# Side-chain swaps in a nanobody against a flavin reductase family protein

The target was a flavin reductase family protein from Bacteroidales.

Target sequence: MKQIEPSEFKENIFETIGKEWMLITGGTKECFNMMTASWGGIGWLWNKPVAFIFVRPERYTYEFLKKNRKLSLSFLGKEEEARKIYTLCGSKSGRDLDKVKESGLKPVFTETDGITYEQARMTLECQQLYEGEMRESDFLDPEILKNWYGEKKGNLHKVIVAEIEHIWINE

Starting nanobody, numbered sequentially along the chain: QVQLVETGGGLVQPGGSLRLSCTASGFTVEYYDPTWYRQAPGKQRELVAVIFAMDGNTNYTDSVRGRFTISRDNTKNMVYLQMNSLKPEDTAVYYCNVFGLDSWGQGTQVTVSS

Here is the predicted structure of the unmutated complex.
Amino acid sequence: MKQIEPSEFKENIFETIGKEWMLITGGTKECFNMMTASWGGIGWLWNKPVAFIFVRPERYTYEFLKKNRKLSLSFLGKEEEARKIYTLCGSKSGRDLDKVKESGLKPVFTETDGITYEQARMTLECQQLYEGEMRESDFLDPEILKNWYGEKKGNLHKVIVAEIEHIWINE
Amino acid sequence: QVQLVETGGGLVQPGGSLRLSCTASGFTVEYYDPTWYRQAPGKQRELVAVIFAMDGNTNYTDSVRGRFTISRDNTKNMVYLQMNSLKPEDTAVYYCNVFGLDSWGQGTQVTVSS
């Protein structure tokens, strides 16, 4: 893996997150979990390169994010093999099965104790800075609340802002 | 080779129903977000309905919510659209697809007219 600086980051986030998707990994080398996400952002806040991450509180990975500020975002590419992994890690809970074994993910660890996978073309190794929550009263467009949240659709997302400490490229 | 074949369109009176089918080949529907689009004459193609693969949730454009139901059969690699309470405004060519693919079938014409 090769490290790049934020100034060399040249991804179209609408494609890289919205179409390719990513894995969010939380926890430690000894005990970690991951989930698929297709919502998020990359930005500049508090004079730092940051990732904006949205996680429903019922996801098993959120338990790991609460206990350890370190997280990683792993981008597996757009090939069908990656889509298989994303579908499993997004639709199944690590409470119910060993996602690493079932998906064929091969964990690797960065020099700075980041958790990623051999299959990842790019990894954002991050440290959480802020956690907020969406509130029903804060939605200015009530159709968003109706379409994405509630009884059969799930709980309001937690909003996590994390500093991007290292950007790893697999080449 | 990616291929999408839409069927089930036709002429129907207002208030009627149709069920559209889409046969997909060259990719596995289960690993994507299945979608239906429609294009009325002189208009741009618009998203009508989606299934999100990660959680099985569905979403619809406002004009069809409560009237249309998207579904899939992963064992047959097929996507469906049940269209109820049809209105003249629903007249369009209907296409199935998935997010991220740039391959389109010929579509199936739906005409709602008295």
């Amino acid at each position: 893996m090769k490290q790049i600086e934020p100034s060399e980051f040249k991804e179209n986030i609408f494609e890289t997150i919205g179409k390719e998707w990513m894995l969010i990994t939380g926890g430690t080398k000894e005990c970690f979990n991951m989930m698929t996400a297709s919502w998020g952002g990359i930005g500049w806040l508090w004079n730092k390169p940051v990732a904006f991450i949205f996680v429903r509180p019922e996801r098993y990975t959120y338990e790991f994010l609460k206990k350890n500020r370190k997280l990683s975002l792993s981008f597996l590419g757009k090939e069908e093999e990656a889509r298989k992994i994303y579908t499993l890690c997004g639709s199944k809970s690590g409470r119910d099965l060993d996602k690493v074994k079932e998906s064929g993910l091969k964990p690797v660890f960065t020099e700075t104790d980041g958790i990623t996978y051999e299959q990842a073309r790019m990894t954002l190794e991050c440290q959480q800075l802020y956690e907020g929550e969406m509130r029903e009263s804060d939605f200015l467009d009530p159709e968003i609340l109706k379409n994405w949240y509630g009884e059969k659709k799930g709980n309001l997302h937690k909003v996590i802002v994390a500093e991007i400490e290292h950007i790893w490229i697999n080449e | 080779q990616v291929q999408l074949v839409e069927t089930g369109g036709g002429l129907v009176q207002p208030g009627g129903s149709l069920r559209l089918s889409c046969t997909a080949s060259g990719f596995t529907v289960e690993y994507y977000d299945p979608t239906w689009y429609r294009q009325a004459p002189g208009k741009q193609r618009e998203l009508v309905a989606v299934i999100f693969a990660m959680d099985g949730n569905t979403n619809y454009t406002d004009s069809v919510r409560g009237r249309f139901t998207i579904s899939r059969d992963n064992t047959k690699n097929m996507v469906y659209l049940q269209m109820n309470s049809l209105k003249p405004e629903d007249t369009a060519v209907y296409y199935c697809n998935v997010f991220g693919l740039d391959s389109w079938g010929q579509g199936t014409q739906v005409t709602v007219s008295s």

All structures and binding effects described here were computed rather than measured.

## 1. Glu30His

Glu30, in the binder's CDR1, only grazed target Thr87. The mutant came out behind the starting design in the prediction, so the latter remained the parent. No reliable complex was modelled, and so marginal a contact did not explain the loss.

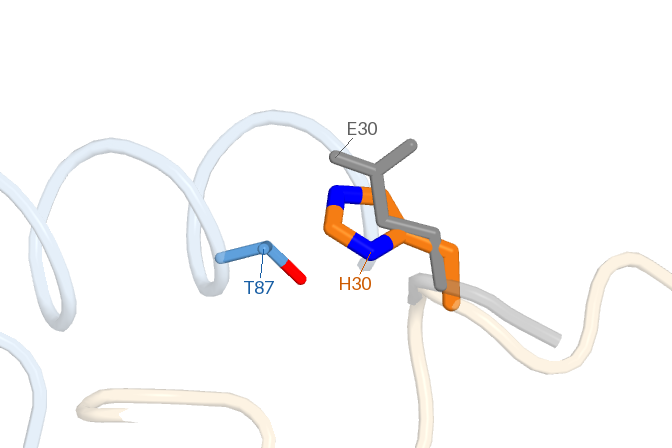
Glu30His beside target Thr87, with the old side chain in gray, the new one in orange and the target in blue. Throughout, dashed lines are the polar contacts of just the one model drawn; the text goes by what most predictions agree on, which may be fewer bonds.

## 2. Thr28Asn/Tyr31Thr

In CDR1, Thr28 hydrogen-bonded to target Glu80, and Tyr31 lay against the target's helical Glu80, Arg83 and Lys84. The pair brought a large predicted loss and was dropped. The mutant could not be placed with confidence. Threonine probably could not cover the surface that the ring had covered, although either swap may have been responsible.

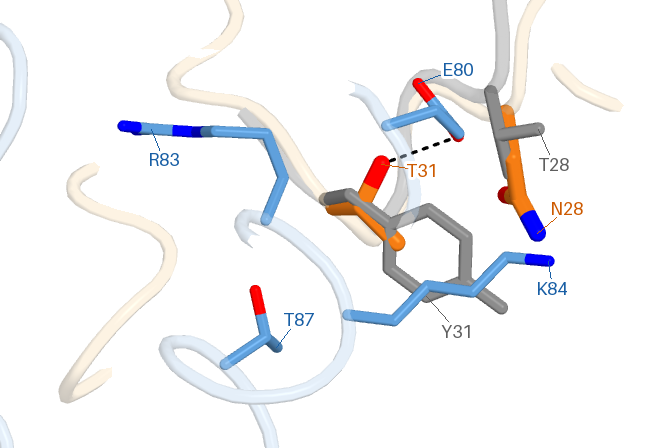
Thr28Asn/Tyr31Thr with target Glu80, Arg83, Lys84 and Thr87.

## 3. Glu30Asn/Asn59Thr

Binder Glu30 brushed target Thr87, while Asn59 in CDR2 just reached target Asn147 and Trp148. These swaps were expected to reduce affinity, and the parent stood. The mutant's binding mode was uncertain, and the faint original contacts offered no clear cause.

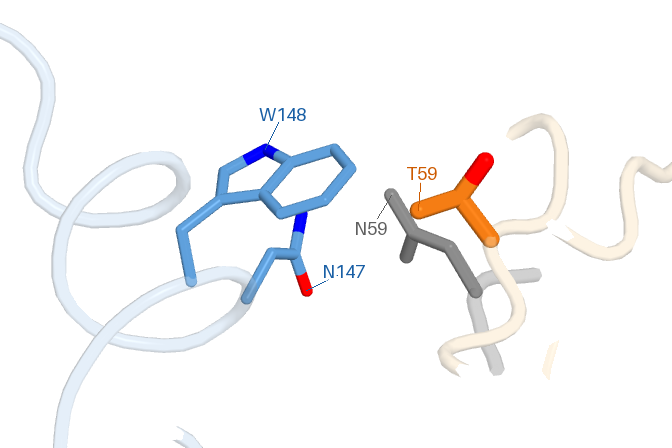
Asn59Thr near target Asn147 and Trp148.

## 4. Thr28His/Met54Ser

Binder Thr28 bonded to target Glu80. Met54 in CDR2 rested against target Trp21, Thr36 and Gly90 and shared a backbone hydrogen bond with target Ser91. The prediction put the mutant behind the parent, without a dependable structure. Serine offers much less nonpolar surface than methionine, which may have mattered, but its effect was inseparable from that of His28.

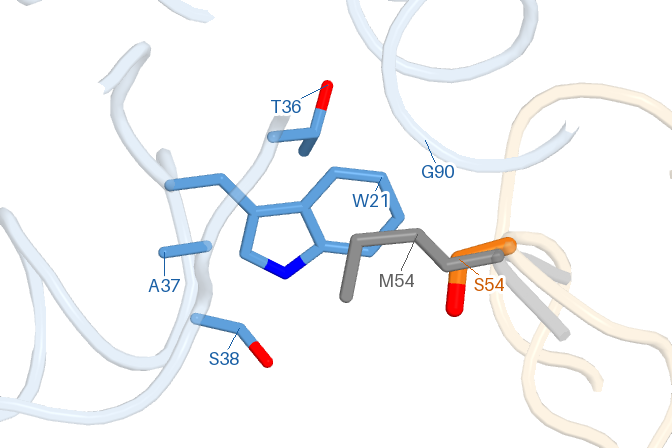
Met54Ser among target Trp21, Thr36, Ser38 and Gly90.

## 5. Phe27Lys/Leu101Phe

Phe27 in CDR1 lightly contacted target Glu80, and Leu101 in CDR3 had no consistent partner. The result was a predicted gain, and this mutant became the parent.

Lys27 only skimmed target Lys78, whereas Phe101 settled against target Phe14, Glu15 and Lys19, with a backbone hydrogen bond to Glu15. Elsewhere, binder Tyr32 bonded to the backbone of target Lys78, and binder Asn59 and Asp62 met target Trp148 and Glu143, respectively. Binder Met54 lost its bond to target Ser91. A phenyl ring plausibly suited a patch made of another ring and the aliphatic stems of charged residues, though neither swap was tested alone.

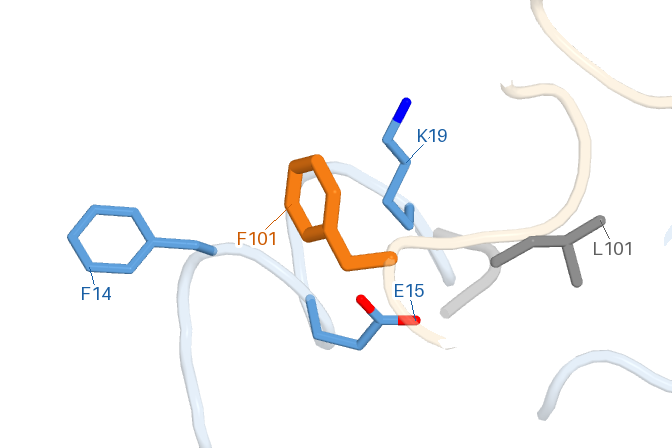
Leu101Phe with target Phe14, Glu15 and Lys19, the old binder superposed on the new pose.

## 6. Gly100Met

Gly100 in CDR3 sat at the fringe of target Glu15, Lys19 and Lys78. Methionine there was expected to reduce affinity and was not kept. No trustworthy pose emerged, but a long nonpolar chain may have fitted poorly among these charged groups.

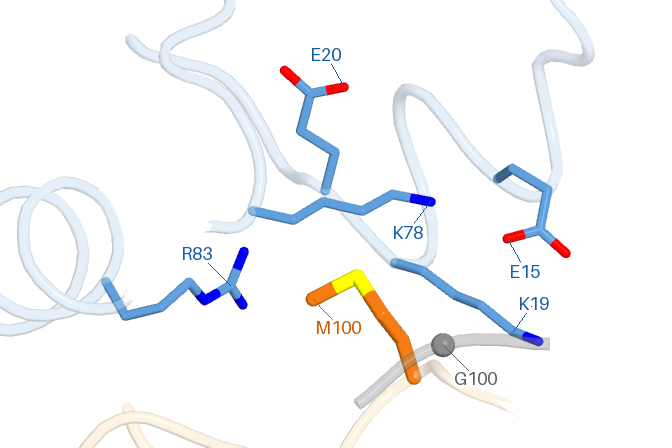
Gly100Met with target Glu15, Lys19, Glu20, Lys78 and Arg83.

## 7. Tyr31Leu/Phe101Trp

Binder Tyr31 covered target Glu80, Arg83, Lys84 and Thr87, and binder Phe101 covered target Phe14, Glu15 and Lys19. The mutant fell far behind the parent in the prediction, and its placement was unresolved. Two well-seated rings had changed together, so lost flat surface at 31, added bulk at 101, or both could have been the cause.

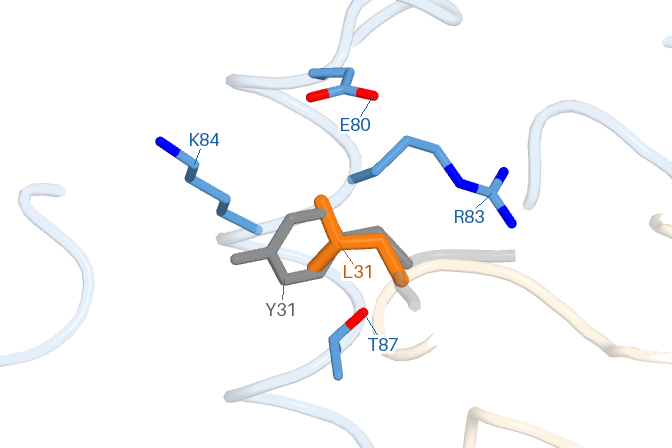
Tyr31Leu against target Glu80, Arg83, Lys84 and Thr87.

## 8. Gly100Ser

Binder Gly100 still made only glancing contact with target Glu15, Lys19 and Lys78. Serine came out ahead in the prediction and was carried forward.

Ser100 hydrogen-bonded to target Glu15, and the backbones of binder Val98 and Phe99 gained bonds to target Lys19 and Lys78, respectively. Some framework contacts with target Asn147 were lost. Unlike methionine, a small hydroxyl-bearing residue apparently fitted this polar site and may have helped align the neighbouring backbone.

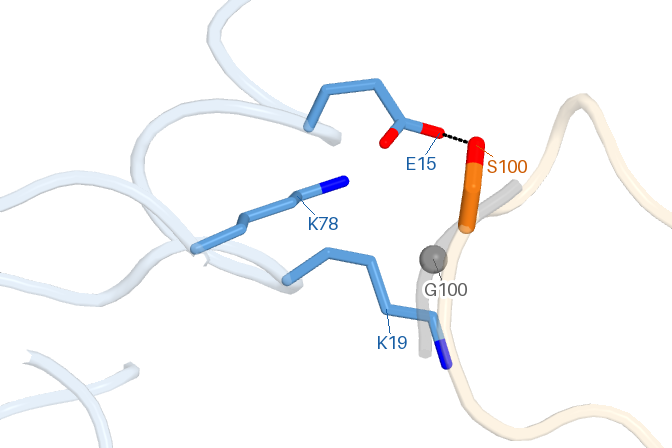
Gly100Ser with target Glu15, Lys19 and Lys78.

## 9. Tyr32Phe/Met54Phe

Tyr32 in CDR1 bonded to the backbone of target Lys78 and leaned on target Arg83, while binder Met54 contacted target Thr36 and Gly90. A large predicted loss left the parent in place. The model gave no convincing complex. Phenylalanine lacks the hydroxyl available for bonding at 32 and is more rigid than methionine at 54, and either difference could have counted.

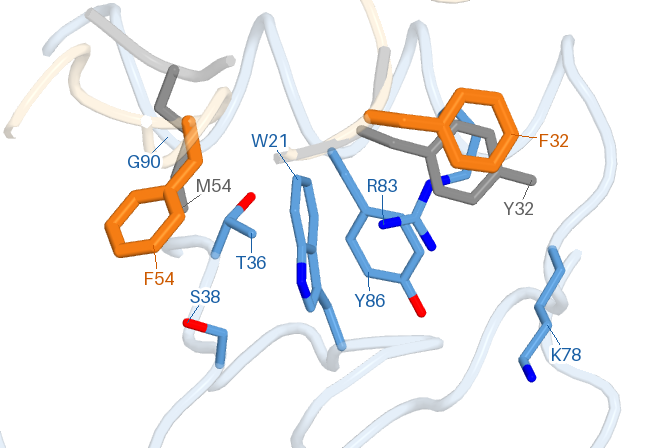
Tyr32Phe/Met54Phe with target residues including Trp21, Thr36, Lys78, Arg83 and Gly90.

## 10. Phe101Trp

Binder Phe101 lay on target Phe14, Glu15 and Lys19, its backbone bonded to Glu15. This single swap was expected to reduce affinity sharply and was discarded.

Trp101 made no lasting contact with the target. Binder Tyr32, Asn59 and Asp62 also lost the contacts gained in mutant 5, while binder Thr28 bonded to target Glu80 again. The indole was probably too large for the patch, shifting the whole interface. This swap alone might therefore have accounted for mutant 7.

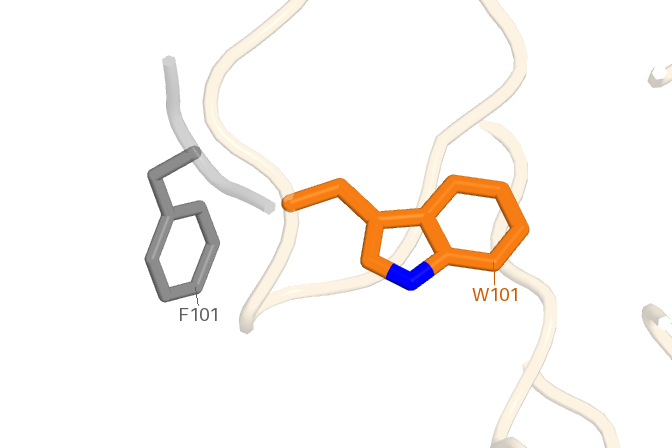
Phe101Trp, the old binder superposed on the new pose, with no target residue near enough to draw.

## 11. Ser100Ala/Phe101Leu

Binder Ser100 and Phe101 both hydrogen-bonded to target Glu15, and the ring also met target Phe14 and Lys19. The mutant came out far behind in the prediction.

Ala100 contacted target Lys19 and bonded to it through the backbone, but the serine's bond was gone and Leu101 found no stable partner. Binder Asn97 and Val98 lost their bonds to target Lys19, while the starting design's bonds at Thr28 and Met54 returned. This suggested a slide back toward the original binding mode, to which both swaps may have contributed.

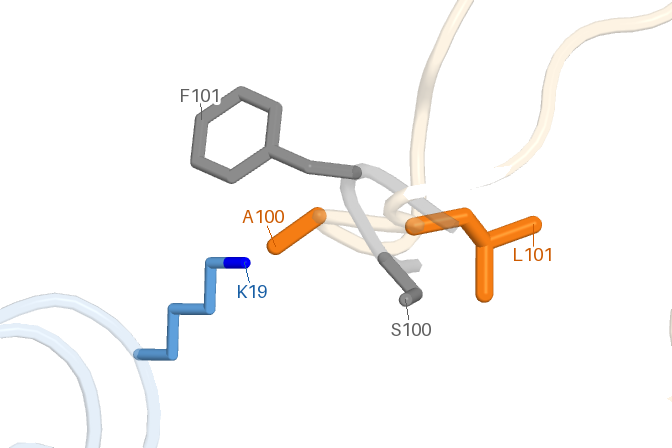
Ser100Ala/Phe101Leu near target Lys19, the old binder superposed on the new pose.

## 12. Phe99Leu/Asp102Trp

In CDR3, the Phe99 backbone bonded to target Lys78, and Asp102 lay near the like-charged target Glu15. The predicted loss was large, and neither swap was retained. No reliable structure was obtained. The old contacts did not explain the result, since leucine could keep a backbone bond and tryptophan removed a possible repulsion.

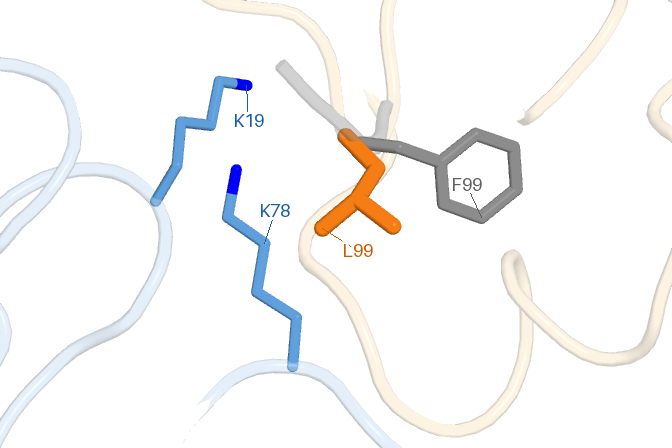
Phe99Leu with target Lys19 and Lys78, the mutant superposed on the parent's pose.

## 13. Tyr32Trp/Asp102Glu

Binder Tyr32 engaged target Arg83 and the Lys78 backbone, and binder Asp102 remained close to target Glu15. Together the swaps were expected to enhance affinity, making this the new parent.

Trp32 gave up the hydrogen bond but lay against both target Lys78 and Arg83. Glu102, despite its charge, contacted target Glu15, bonded to it through the backbone and reached target Asn12 with another hydrogen bond. Binder Met54 regained target Trp21. A broad indole suits long cationic side chains, and glutamate reaches farther than aspartate, so either swap could have helped.

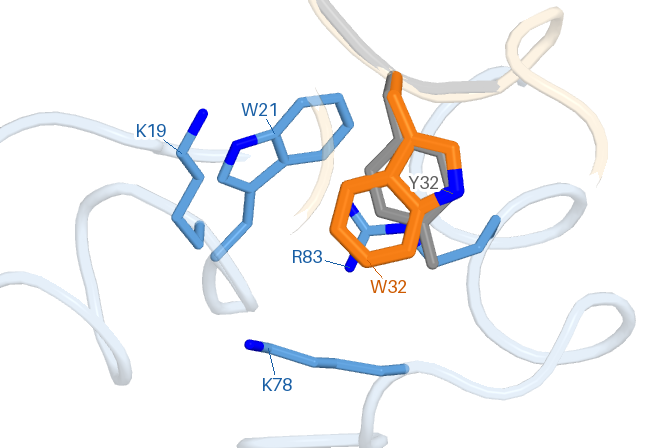
Tyr32Trp among target Lys19, Trp21, Lys78 and Arg83.

## 14. Asp33Leu

Asp33 in CDR1 sat against target Trp21. Leucine placed the mutant far behind the parent in the prediction, with no well-defined pose. Although the partner was aromatic, this position seemed to prefer a short acidic residue, perhaps because target Lys19 and Arg83 were nearby.

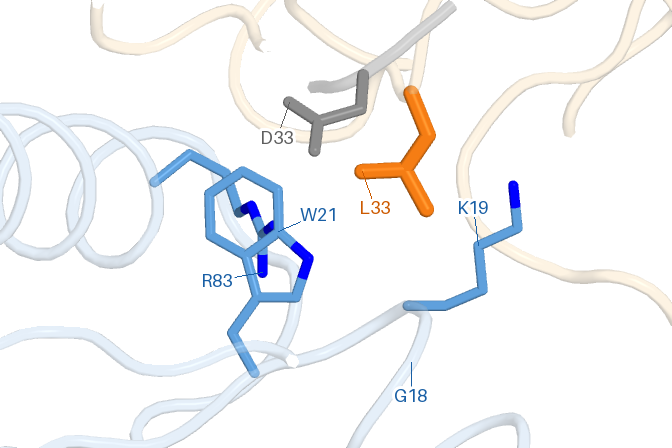
Asp33Leu with target Gly18, Lys19, Trp21 and Arg83, the mutant superposed on the parent's pose.

## 15. Phe52Met/Asn59Gly

In CDR2, Phe52 and Asn59 both contacted target Trp148, and Asn59 bonded to the backbone of target Asn147. The pair yielded a predicted gain and entered the parent.

Met52 reached target Trp39 as well as Trp148, while Gly59 kept only slight contact. Binder Val50 now met target Trp148, and binder Asn57 lay against target Lys153 and bonded to its backbone. In exchange, binder Met54 lost target Trp21, and binder Glu102 lost its Asn12 bond and Glu15 packing on the target. A flexible methionine, the room left by glycine, or both may have let CDR2 settle around the tryptophans.

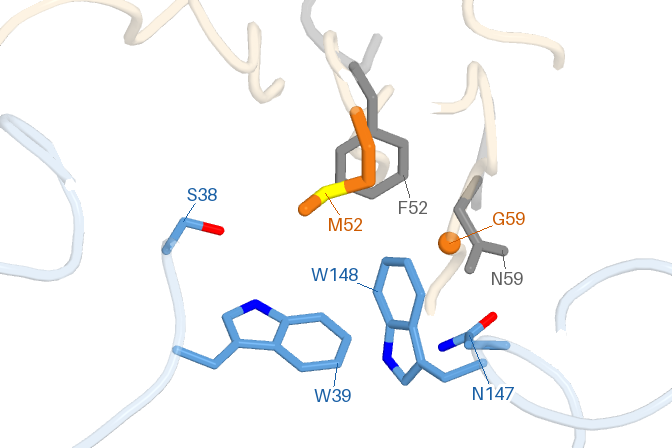
Phe52Met/Asn59Gly with target Ser38, Trp39, Asn147 and Trp148.

## 16. Thr28Ile/Tyr31Phe

Binder Thr28 now scarcely reached target Glu80, while binder Tyr31 still spanned target Glu80, Arg83, Lys84 and Thr87. These swaps were expected to reduce affinity greatly and were dropped. The binding geometry was left uncertain. Each removed a hydroxyl beside a charged helix, so reduced polarity was a possible cause.

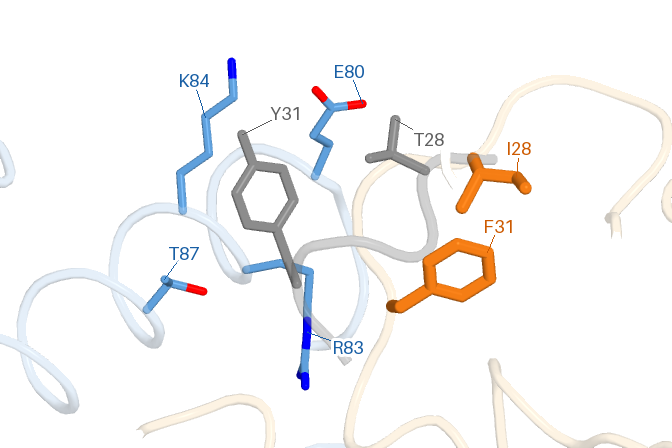
Thr28Ile/Tyr31Phe with target Glu80, Arg83, Lys84 and Thr87, the mutant superposed on the parent's pose.

## 17. Trp32Gln/Ser100Asn

Binder Trp32 rested on target Lys78 and Arg83, and binder Ser100 bonded to target Glu15. A large predicted loss followed.

Gln32 only brushed target Arg83, and Asn100 grazed target Lys19 and Lys78 without bonding to Glu15. Binder Asp33 lost target Trp21, and binder Asn97 and Val98 lost their bonds to target Lys19. A new salt bridge from framework Arg65 to target Glu143 evidently did not compensate. Both loops appeared to loosen, perhaps through the missing ring, the larger residue at 100, or both.

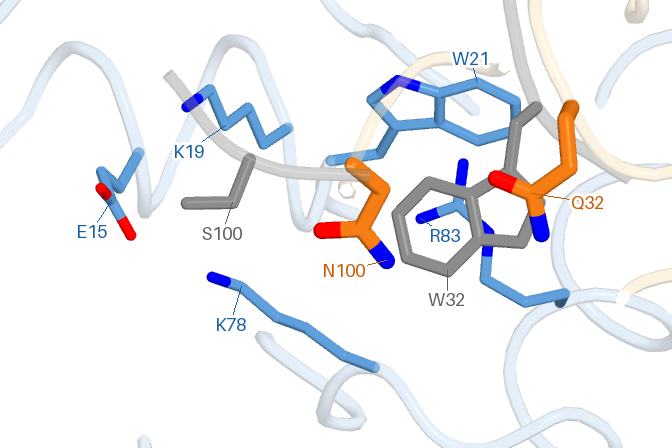
Trp32Gln/Ser100Asn with target Glu15, Lys19, Trp21, Lys78 and Arg83.

## 18. Tyr31His/Phe99Tyr

Binder Tyr31 lay along target Glu80, Arg83, Lys84 and Thr87, and the binder's Phe99 backbone bonded to target Lys78. The mutant came out about level in the prediction, so the parent was kept.

His31 no longer covered target Glu80 but retained the other partners, adding a hydrogen bond to Thr87 and a backbone bond to Arg83. Tyr99 preserved its predecessor's bond. Both conservative ring swaps seemed tolerated, although opposing effects could have cancelled.

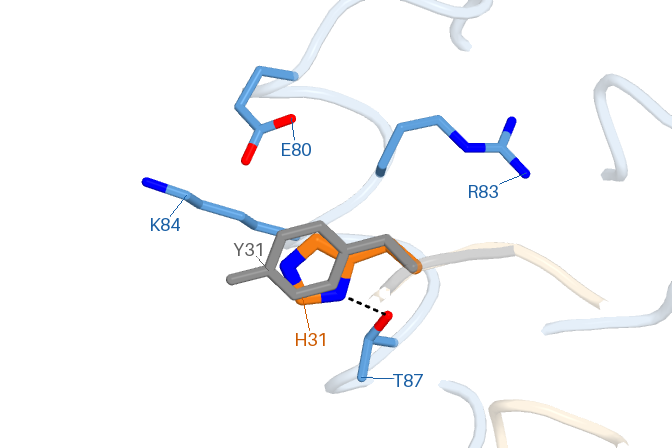
Tyr31His against target Glu80, Arg83, Lys84 and Thr87.

## The resulting design and the target's preferences

The best design was mutant 15, which carried Phe27Lys/Tyr32Trp/Phe52Met/Asn59Gly/Gly100Ser/Leu101Phe/Asp102Glu. It came out far ahead of the start in the prediction, with a confidently modelled interface.

Final sequence: QVQLVETGGGLVQPGGSLRLSCTASGKTVEYWDPTWYRQAPGKQRELVAVIMAMDGNTGYTDSVRGRFTISRDNTKNMVYLQMNSLKPEDTAVYYCNVFSFESWGQGTQVTVSS

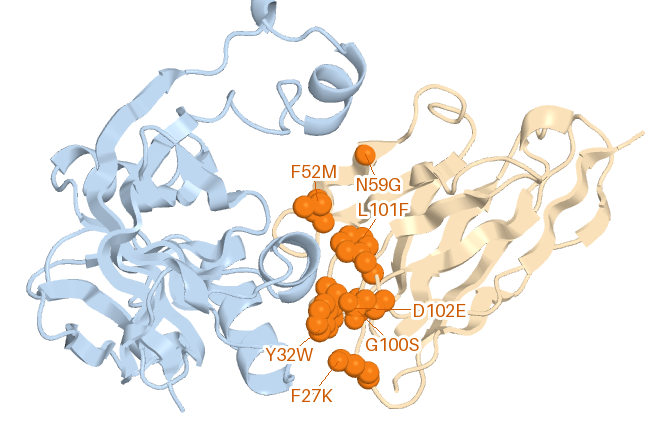
The whole final complex, with the target in pale blue, the binder in pale orange and side chains that differ from the start as orange spheres.

In CDR3, the predictions favored a small hydrogen-bonding serine at 100, facing target Glu15, and phenylalanine at 101, against target Phe14, Glu15 and Lys19. Binder residues 97 to 99 supported these with hydrogen bonds to target Lys19 and Lys78. In CDR1, the predictions favored a polar ring at 31 along the target helix, tryptophan at 32 against target Lys78 and Arg83, and aspartate at 33 beside target Trp21.

In CDR2, the favored arrangement had methionine at 52 against target Trp39 and Trp148, glycine at 59, and methionine at 54 on target Thr36 and Gly90. Binder Asn57 and Thr58 added polar contacts with target Lys153, as did framework Tyr60, Asp62 and Arg65 with the target helix bearing Glu143, Lys146 and Asn147.

The clearest things to avoid, each predicted from a single swap, were tryptophan at 101 and leucine at 33, followed by methionine at 100 and histidine at 30. Removing the rings at 31 and 32, or stripping hydroxyls from 28 and 31, also accompanied large predicted losses, though that evidence came only from paired swaps.